Q: The target is a hemerythrin family protein from Treponemataceae: MENILTWKDELATGFADVDLQHKKLILIINDIHVAMNEPETTYATGMAKALKRLTEYTYYHFEEEEKFMKLHDYPEFEAHHLEHQSFIEQVGKQIKTLSKANSEDGFLFYRFLGSWLINHIAKSDQAWASFVSEKTLND

The starting design is a 68-residue minibinder: QDEKKKKSLILSFLKLKLTTAEFILSVVEYILKNESDNDKDTDELKELQFILIDEIDDIREKIKELKQ

Co-folded model of the target and the binder:
Amino acid sequence: MENILTWKDELATGFADVDLQHKKLILIINDIHVAMNEPETTYATGMAKALKRLTEYTYYHFEEEEKFMKLHDYPEFEAHHLEHQSFIEQVGKQIKTLSKANSEDGFLFYRFLGSWLINHIAKSDQAWASFVSEKTLND
Amino acid sequence: QDEKKKKSLILSFLKLKLTTAEFILSVVEYILKNESDNDKDTDELKELQFILIDEIDDIREKIKELKQ
Repeated sequence: MENILTWKDELATGFADVDLQHKKLILIINDIHVAMNEPETTYATGMAKALKRLTEYTYYHFEEEEKFMKLHDYPEFEAHHLEHQSFIEQVGKQIKTLSKANSEDGFLFYRFLGSWLINHIAKSDQAWASFVSEKTLND
Repeated sequence: QDEKKKKSLILSFLKLKLTTAEFILSVVEYILKNESDNDKDTDELKELQFILIDEIDDIREKIKELKQ
């Protein structure tokens, strides 16, 4: 059984609201893991609930993060925005391939979500967080 | 430029929201197809089915408006 995605302190951006939102995303993505391990009789409803939460919270989080980047004139905003758009589009593409009857595609989807989120937080989110931190210290 | 980027993100999100709603509807329909003996649970699912159909129609109209 694959390890459940967990928060690690090195993922922290240092901005409390963003770090809480990232922790929330980890929990929501783990709901996918829970659903894919449910019996056949409850798999589809578990997945439906998790996908609804994922869809709604992802948009909220990306909107909040992009507002913050714009507020601080982050110079690589356009590249970061495109990463968010690409993720939204890829999530939609993979949802269309999910089976209502079995969990095999759910496992691949969970791996995609977890891998994307951790890499995005560890690289792209650290980049804007470092920029904003340096800007505010030099003001 | 900011309006253009906002519209693009909103459109991508509406497409994702539509896809998610369609998946949820397909789950409801899958359950209703296999349900045989619980009329009360069936009534609740049929009500949810109607709500989802209305939501999907509304999302499709919003997408259409943004593409114009």

How does it sit?

A: Its first helix lies along the target's helices, with binder Leu9 and Phe13 against target Tyr59, Leu16 against target Ile88, and Phe23 among target Met47, Leu51 and Ile95. Every structure and outcome here is computed, with no laboratory measurement. Replacements are always in the binder, and the partners they touch belong to the target.

Q: Ser26 touches Lys100, Val27 touches Ala44 and Thr45, and Lys17 grazes Thr55. Would you expect K17Q+S26W+V27W to destabilise the complex?

A: Yes, it is likely much destabilised. The tryptophans reach Ser99, Tyr43 and Ala44, but Thr20 loses its hydrogen bond to Thr55. Their bulk may shift the helix.

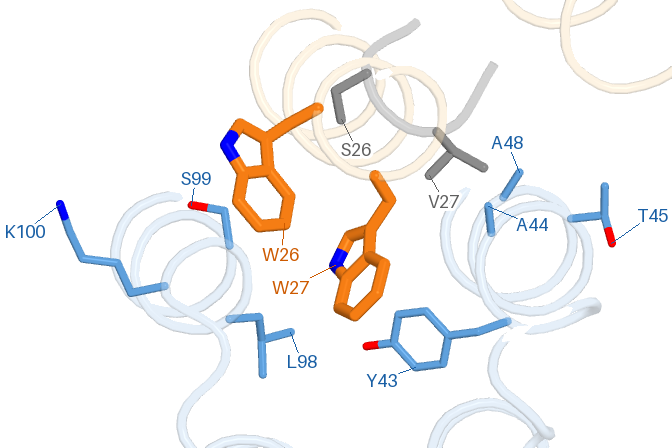
V27W and S26W near target Tyr43 and Ser99, with old side chains gray, new ones orange and target residues blue. The close-ups each come from a single predicted structure, whose polar contacts are dashed; the text counts only contacts that most of the models share.

Q: Ile10 and Phe13 meet Tyr59, Leu16 meets Ile88, and Ile24 meets Ala48. Which binds more tightly, I10D+F13H+L16Y+I24Y or the parent sequence, our best so far?

A: The parent, by a wide predicted margin. The variant has no reliable placement, perhaps because so much nonpolar packing changes together.

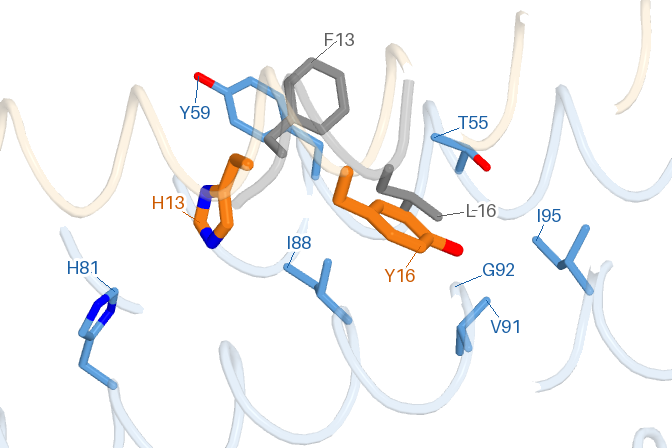
L16Y and F13H near target Tyr59 and Ile88.

Q: Ser8 hydrogen-bonds to Gln85, and Phe13 rests on Thr55 and Tyr59. Is binding preserved in S8D+F13A+K17R+S26T?

A: No, predicted binding falls sharply, leaving the pose uncertain. Losing the aromatic ring is one plausible cause.

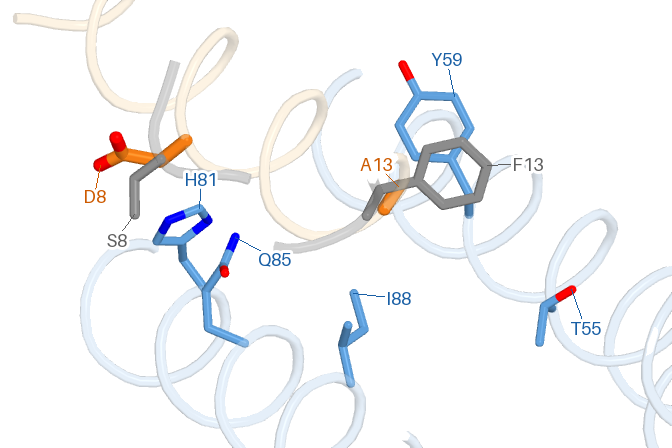
F13A and S8D near target Tyr59 and Gln85.

Q: Leu16 covers Ile88 and Val91, while Phe23 covers Leu51 and Ile95. Is L16A+F23I+S26A harmful or helpful?

A: Very harmful, the prediction suggests, and no clear pose emerges. Smaller side chains probably underfill both hydrophobic patches.

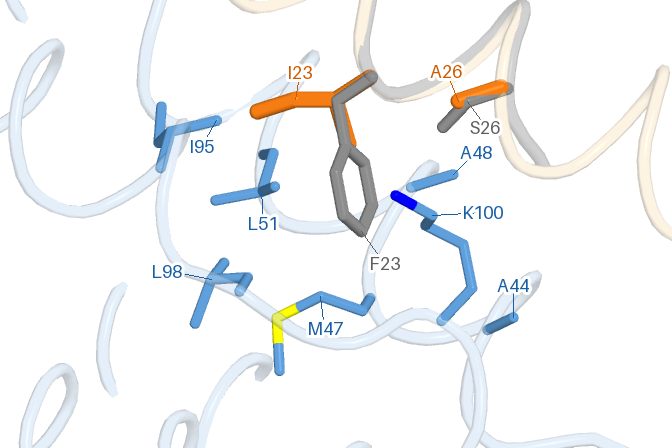
F23I and S26A, laid onto the earlier design's pose, near target Leu51 and Lys100.

Q: Lys5 pairs with Glu78, Val27 touches Ala44, and Asn34 has no steady partner. Does K5A+V27Q+N34K push affinity up or down?

A: Up, as modelled, and this becomes the parent sequence. Ala5 meets Phe77 and His81, Gln27 meets Tyr43, and Lys34 forms a salt bridge with Glu40. That may secure both ends of the helix, though no replacement is isolated.

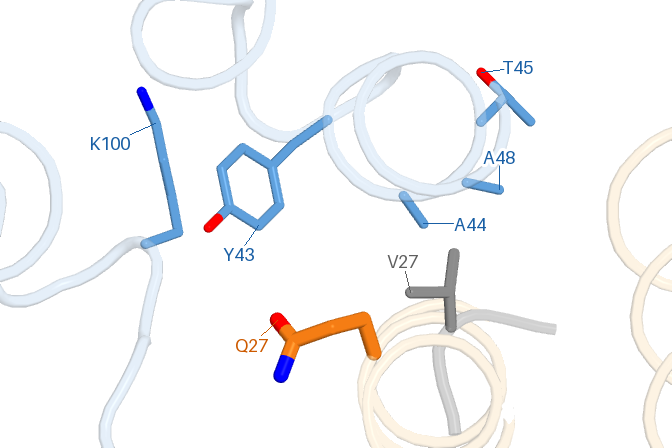
V27Q near target Tyr43 and Ala44.

Q: Ser12 hydrogen-bonds to Gln85, Thr20 touches Leu51, and binder Leu52 lacks a partner. True or false: S12I+T20Y+L52E would boost affinity.

A: False; predicted affinity stays about level, so the parent stays. Tyr20 adds Lys52, Thr55 and Ile95, possibly offsetting lost hydrogen bonds to Gln85.

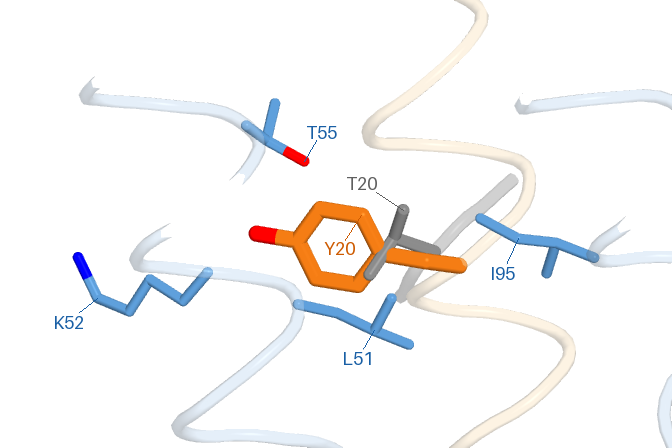
T20Y near target Leu51 and Lys52.

Q: Leu9 lies against Tyr59, Phe62 and Glu63, Phe13 against Tyr59, and Ile24 against Met47 and Ala48. Would L9E+F13S+I24S destabilise the complex?

A: Yes, likely severely. Glu9 hydrogen-bonds to His81 but sits near Glu66, suggesting charge repulsion on top of reduced hydrophobic cover.

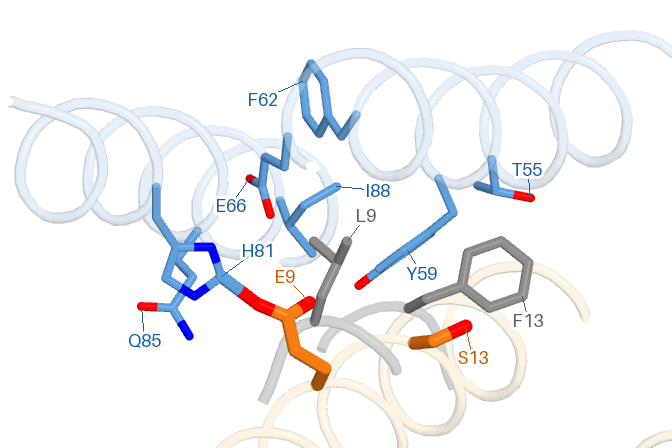
L9E and F13S near target Tyr59 and Glu66.

Q: Ser12 bonds to Gln85, Phe13 touches Tyr59, and Lys34 pairs with Glu40. Which binds more tightly, S12V+F13Q+K34Y or the parent sequence?

A: The parent is predicted to. Gln13 hydrogen-bonds to the Thr55 backbone, which apparently cannot repay losing the salt bridge and the bonds to Gln85.

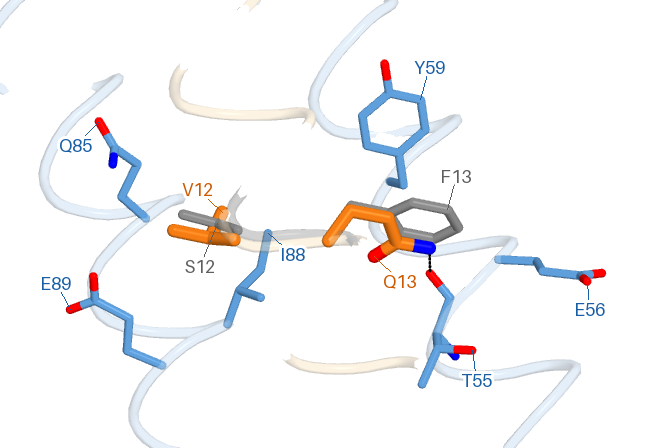
F13Q and S12V near target Thr55 and Gln85.

Q: Thr19 touches Gly92, Ile95 and Lys96, while binder Glu47 and Lys64 lack partners. Is binding preserved in T19I+E47A+K64V?

A: Yes, essentially, in the prediction; the parent stays. Ile19 keeps the same neighbours, so the threonine hydroxyl seems dispensable.

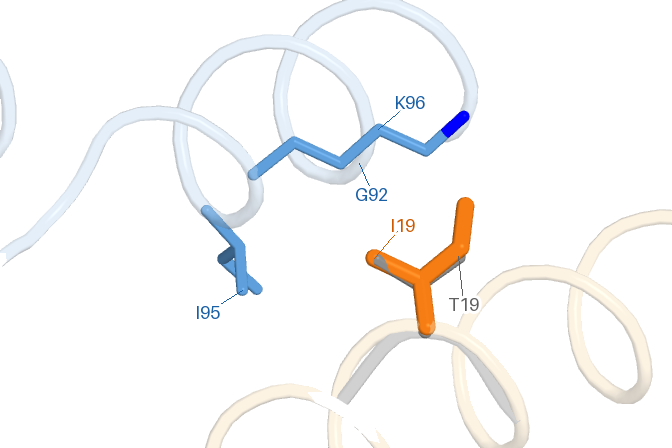
T19I near target Gly92, Ile95 and Lys96.

Q: Ser8 bonds to Gln85, Phe23 nestles among Tyr43, Leu51, Ile95 and Leu98, and Leu48 touches Thr45. Is S8H+F23V+L48S harmful or helpful?

A: Harmful, by prediction. His8 bonds to His81 and Gln85, but Ser48 loses contact and Val23 only skims the target, probably too short for the pocket.

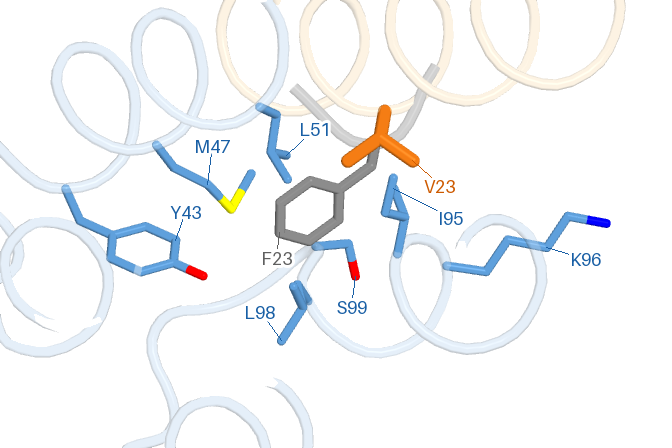
F23V near target Leu51, Ile95 and Leu98.

Q: Ser8 bonds to Gln85 and Thr20 touches Leu51; binder Asp41 and Phe50 lack partners. Does S8D+T20V+D41H+F50K move affinity up or down?

A: Up, as computed, giving a new parent sequence. Asp8 hydrogen-bonds to His81, Val20 offers Leu51 a wholly nonpolar neighbour, and His41 grazes Thr41. Any might contribute, and the earlier setback involving S8D probably reflects its companions.

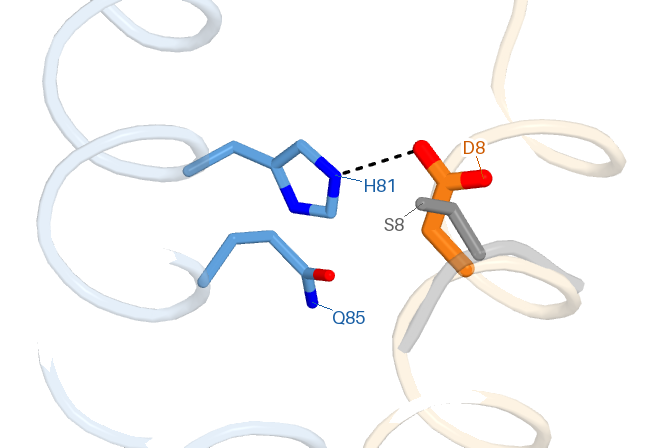
S8D near target His81 and Gln85.

Q: Ser12 bonds to Gln85, Phe13 touches Thr58, Tyr59, Phe62 and Ile88, and Ile31 touches Glu40. True or false: S12A+F13Y+I31T would boost affinity.

A: False; expected affinity is about level, and the parent stays. Tyr13 gains a hydrogen bond to Glu56, perhaps balancing Ala12's missing bond and Thr31's fainter contact.

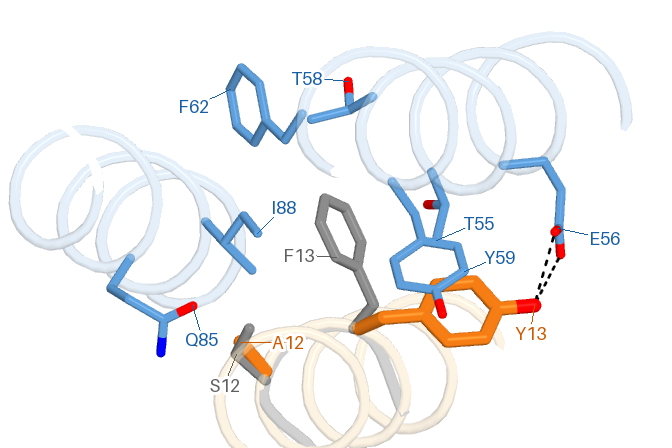
F13Y and S12A near target Glu56 and Gln85.

Q: Ser12 meets Gln85 and Ile88, Val20 meets Leu51, and Leu48 meets Thr45. Would you expect S12V+V20L+L48F to destabilise the complex?

A: Yes, that is likely. Leu20 adds Lys52, but Val12's side chain cannot hydrogen-bond and Phe48 leaves Thr45. An earlier step tolerates Ile12 and Tyr20, so bulk alone is a poor explanation.

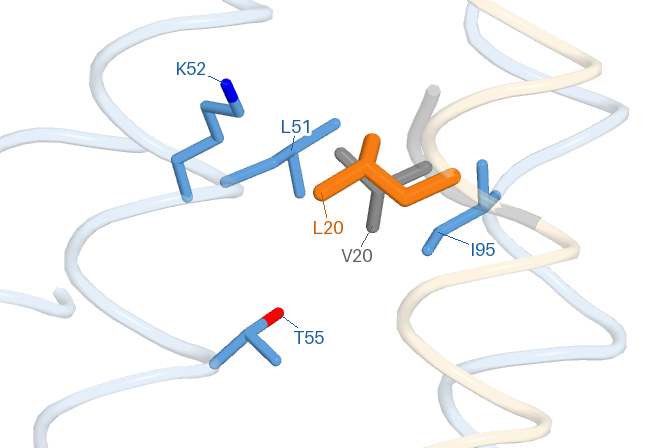
V20L near target Leu51 and Lys52.

Q: Phe13 sits by Tyr59 and Phe62, while binder Glu35 and Lys62 lack partners. Which binds more tightly, F13Y+E35I+K62Q or the parent sequence?

A: The variant is predicted to, and becomes the parent. Tyr13 keeps Tyr59 and bonds to Glu56, while Ile35 brushes Thr41. That bond may help, as may removing an acid near target Glu40, but F13Y also appears in a neutral step, so credit is uncertain.

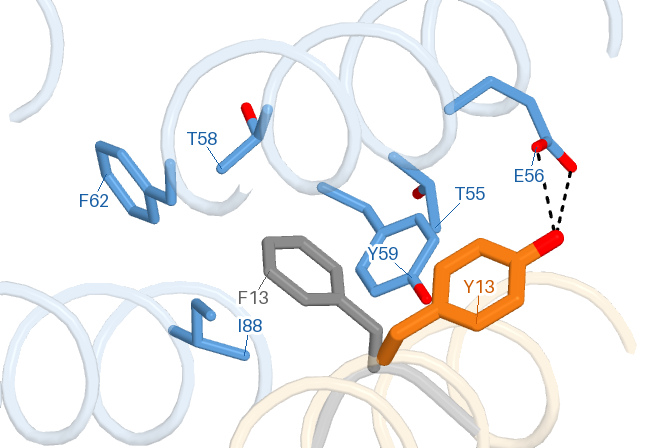
F13Y near target Glu56 and Tyr59.

Q: Asp8 bonds to His81, Leu9 spans Tyr59, Phe62, Glu63 and Glu66, Val28 grazes Ala44, and Ile31 touches Glu40. Is binding preserved in D8E+L9F+V28L+I31K?

A: No, modelled binding is greatly reduced. Lys31 bonds to the Thr41 backbone, but Glu8 loses His81 and Phe9 turns toward His81, His84 and Ile88. The larger side chains may unseat this end of the helix.

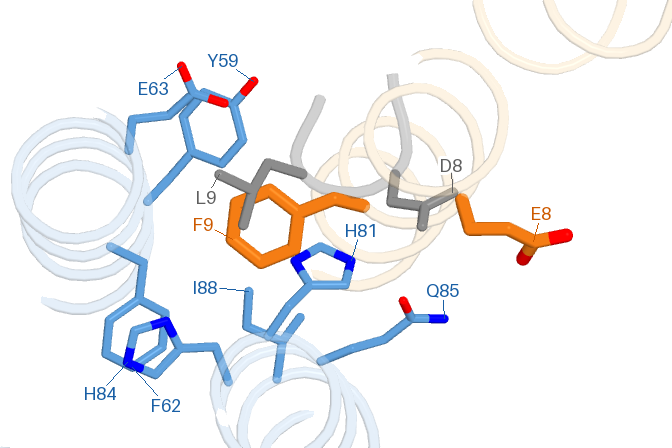
L9F and D8E near target Phe62 and His81.

Q: Ala5 touches Phe77, Ser12 bonds to Gln85, Leu16 covers Thr55, Ile88 and Val91, and Ile31 meets Glu40. Is A5S+S12D+L16Q+I31F harmful or helpful?

A: Strongly harmful, by prediction. Phe31 keeps Glu40, but Ser5 loses contact, Asp12 only grazes Gln85, and Gln16 retains just Ile88. Polar groups probably suit that hydrophobic patch poorly.

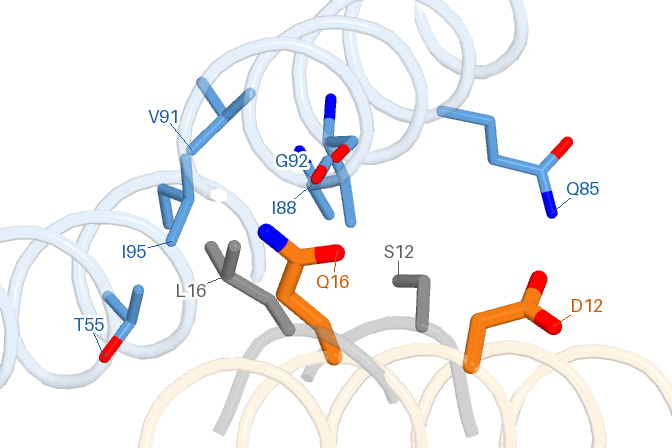
L16Q and S12D near target Ile88 and Val91.

Q: Ile10 touches Tyr59, Ser12 bonds to Gln85, and Tyr30 brushes Glu40. Does I10Y+S12A+Y30A push affinity up or down?

A: Neither, the prediction suggests, so the parent stays. Tyr10 keeps Tyr59 and Ala12 keeps Ile88. Hydrogen bonds to Gln85 and His81 disappear, so the contacts don't fully explain this tolerance.

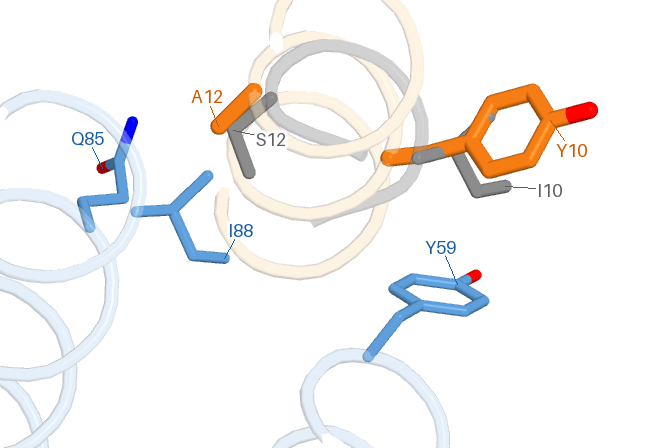
S12A and I10Y near target Tyr59 and Ile88.

Q: Tyr13 bonds to Glu56, Phe23 fills the pocket around Leu51, and binder Tyr30 and Leu45 make glancing contacts. True or false: Y13E+F23L+Y30F+L45S would boost affinity.

A: False; predicted affinity drops steeply, with no dependable pose. Losing both interface rings and placing an acid near target Glu56 are plausible causes.

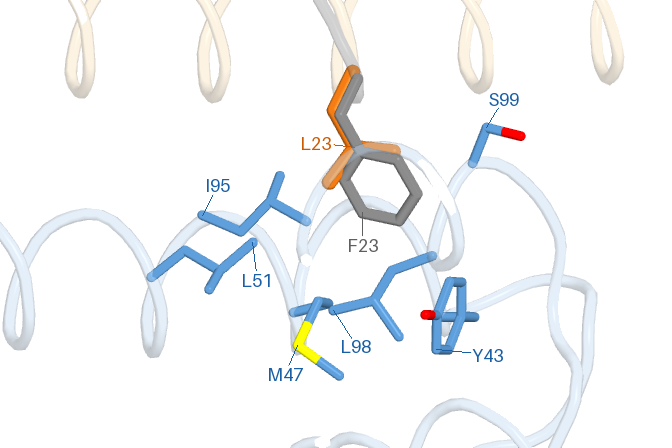
F23L near target Met47, Leu51 and Ile95.

Q: Which design is best overall?

A: The one combining K5A+V27Q+N34K, S8D+T20V+D41H+F50K and F13Y+E35I+K62Q. It has a confidently modelled interface and is predicted to bind far better than the start.

Its sequence is: QDEKAKKDLILSYLKLKLTVAEFILSQVEYILKKISDNDKHTDELKELQKILIDEIDDIREQIKELKQ

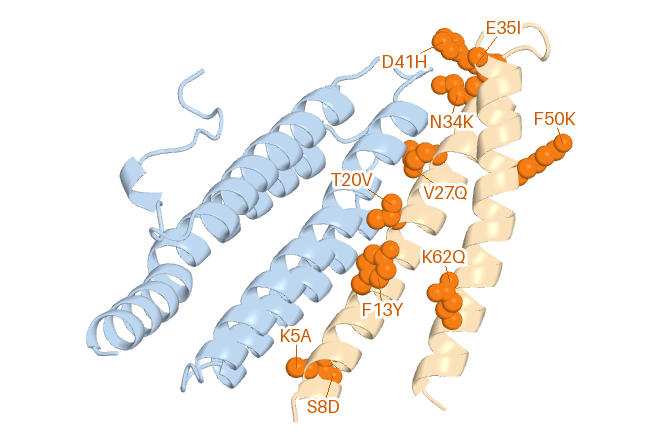
The final complex, with the target pale blue, the binder pale orange and side chains differing from the start as orange spheres.

Q: What does this target want from a binder?

A: The predictions favor a helix with a hydrophobic stripe: Leu9 against Tyr59 and Phe62, Leu16 against Ile88 and Val91, Phe23 in the pocket around Leu51 and Ile95, and Ile24 against Met47 and Ala48. Binder position 13 suits phenylalanine or tyrosine, the latter also bonding to Glu56. Toward the ends, they favor Asp8 beside His81 and Lys34 beside Glu40, while binder positions 10, 12, 19 and 20 allow some variety.

They disfavor shrinking the stripe or making it polar, placing an acid near target Glu66, and putting tryptophans at both binder positions 26 and 27. Because every step combines replacements, each single-position preference remains an inference.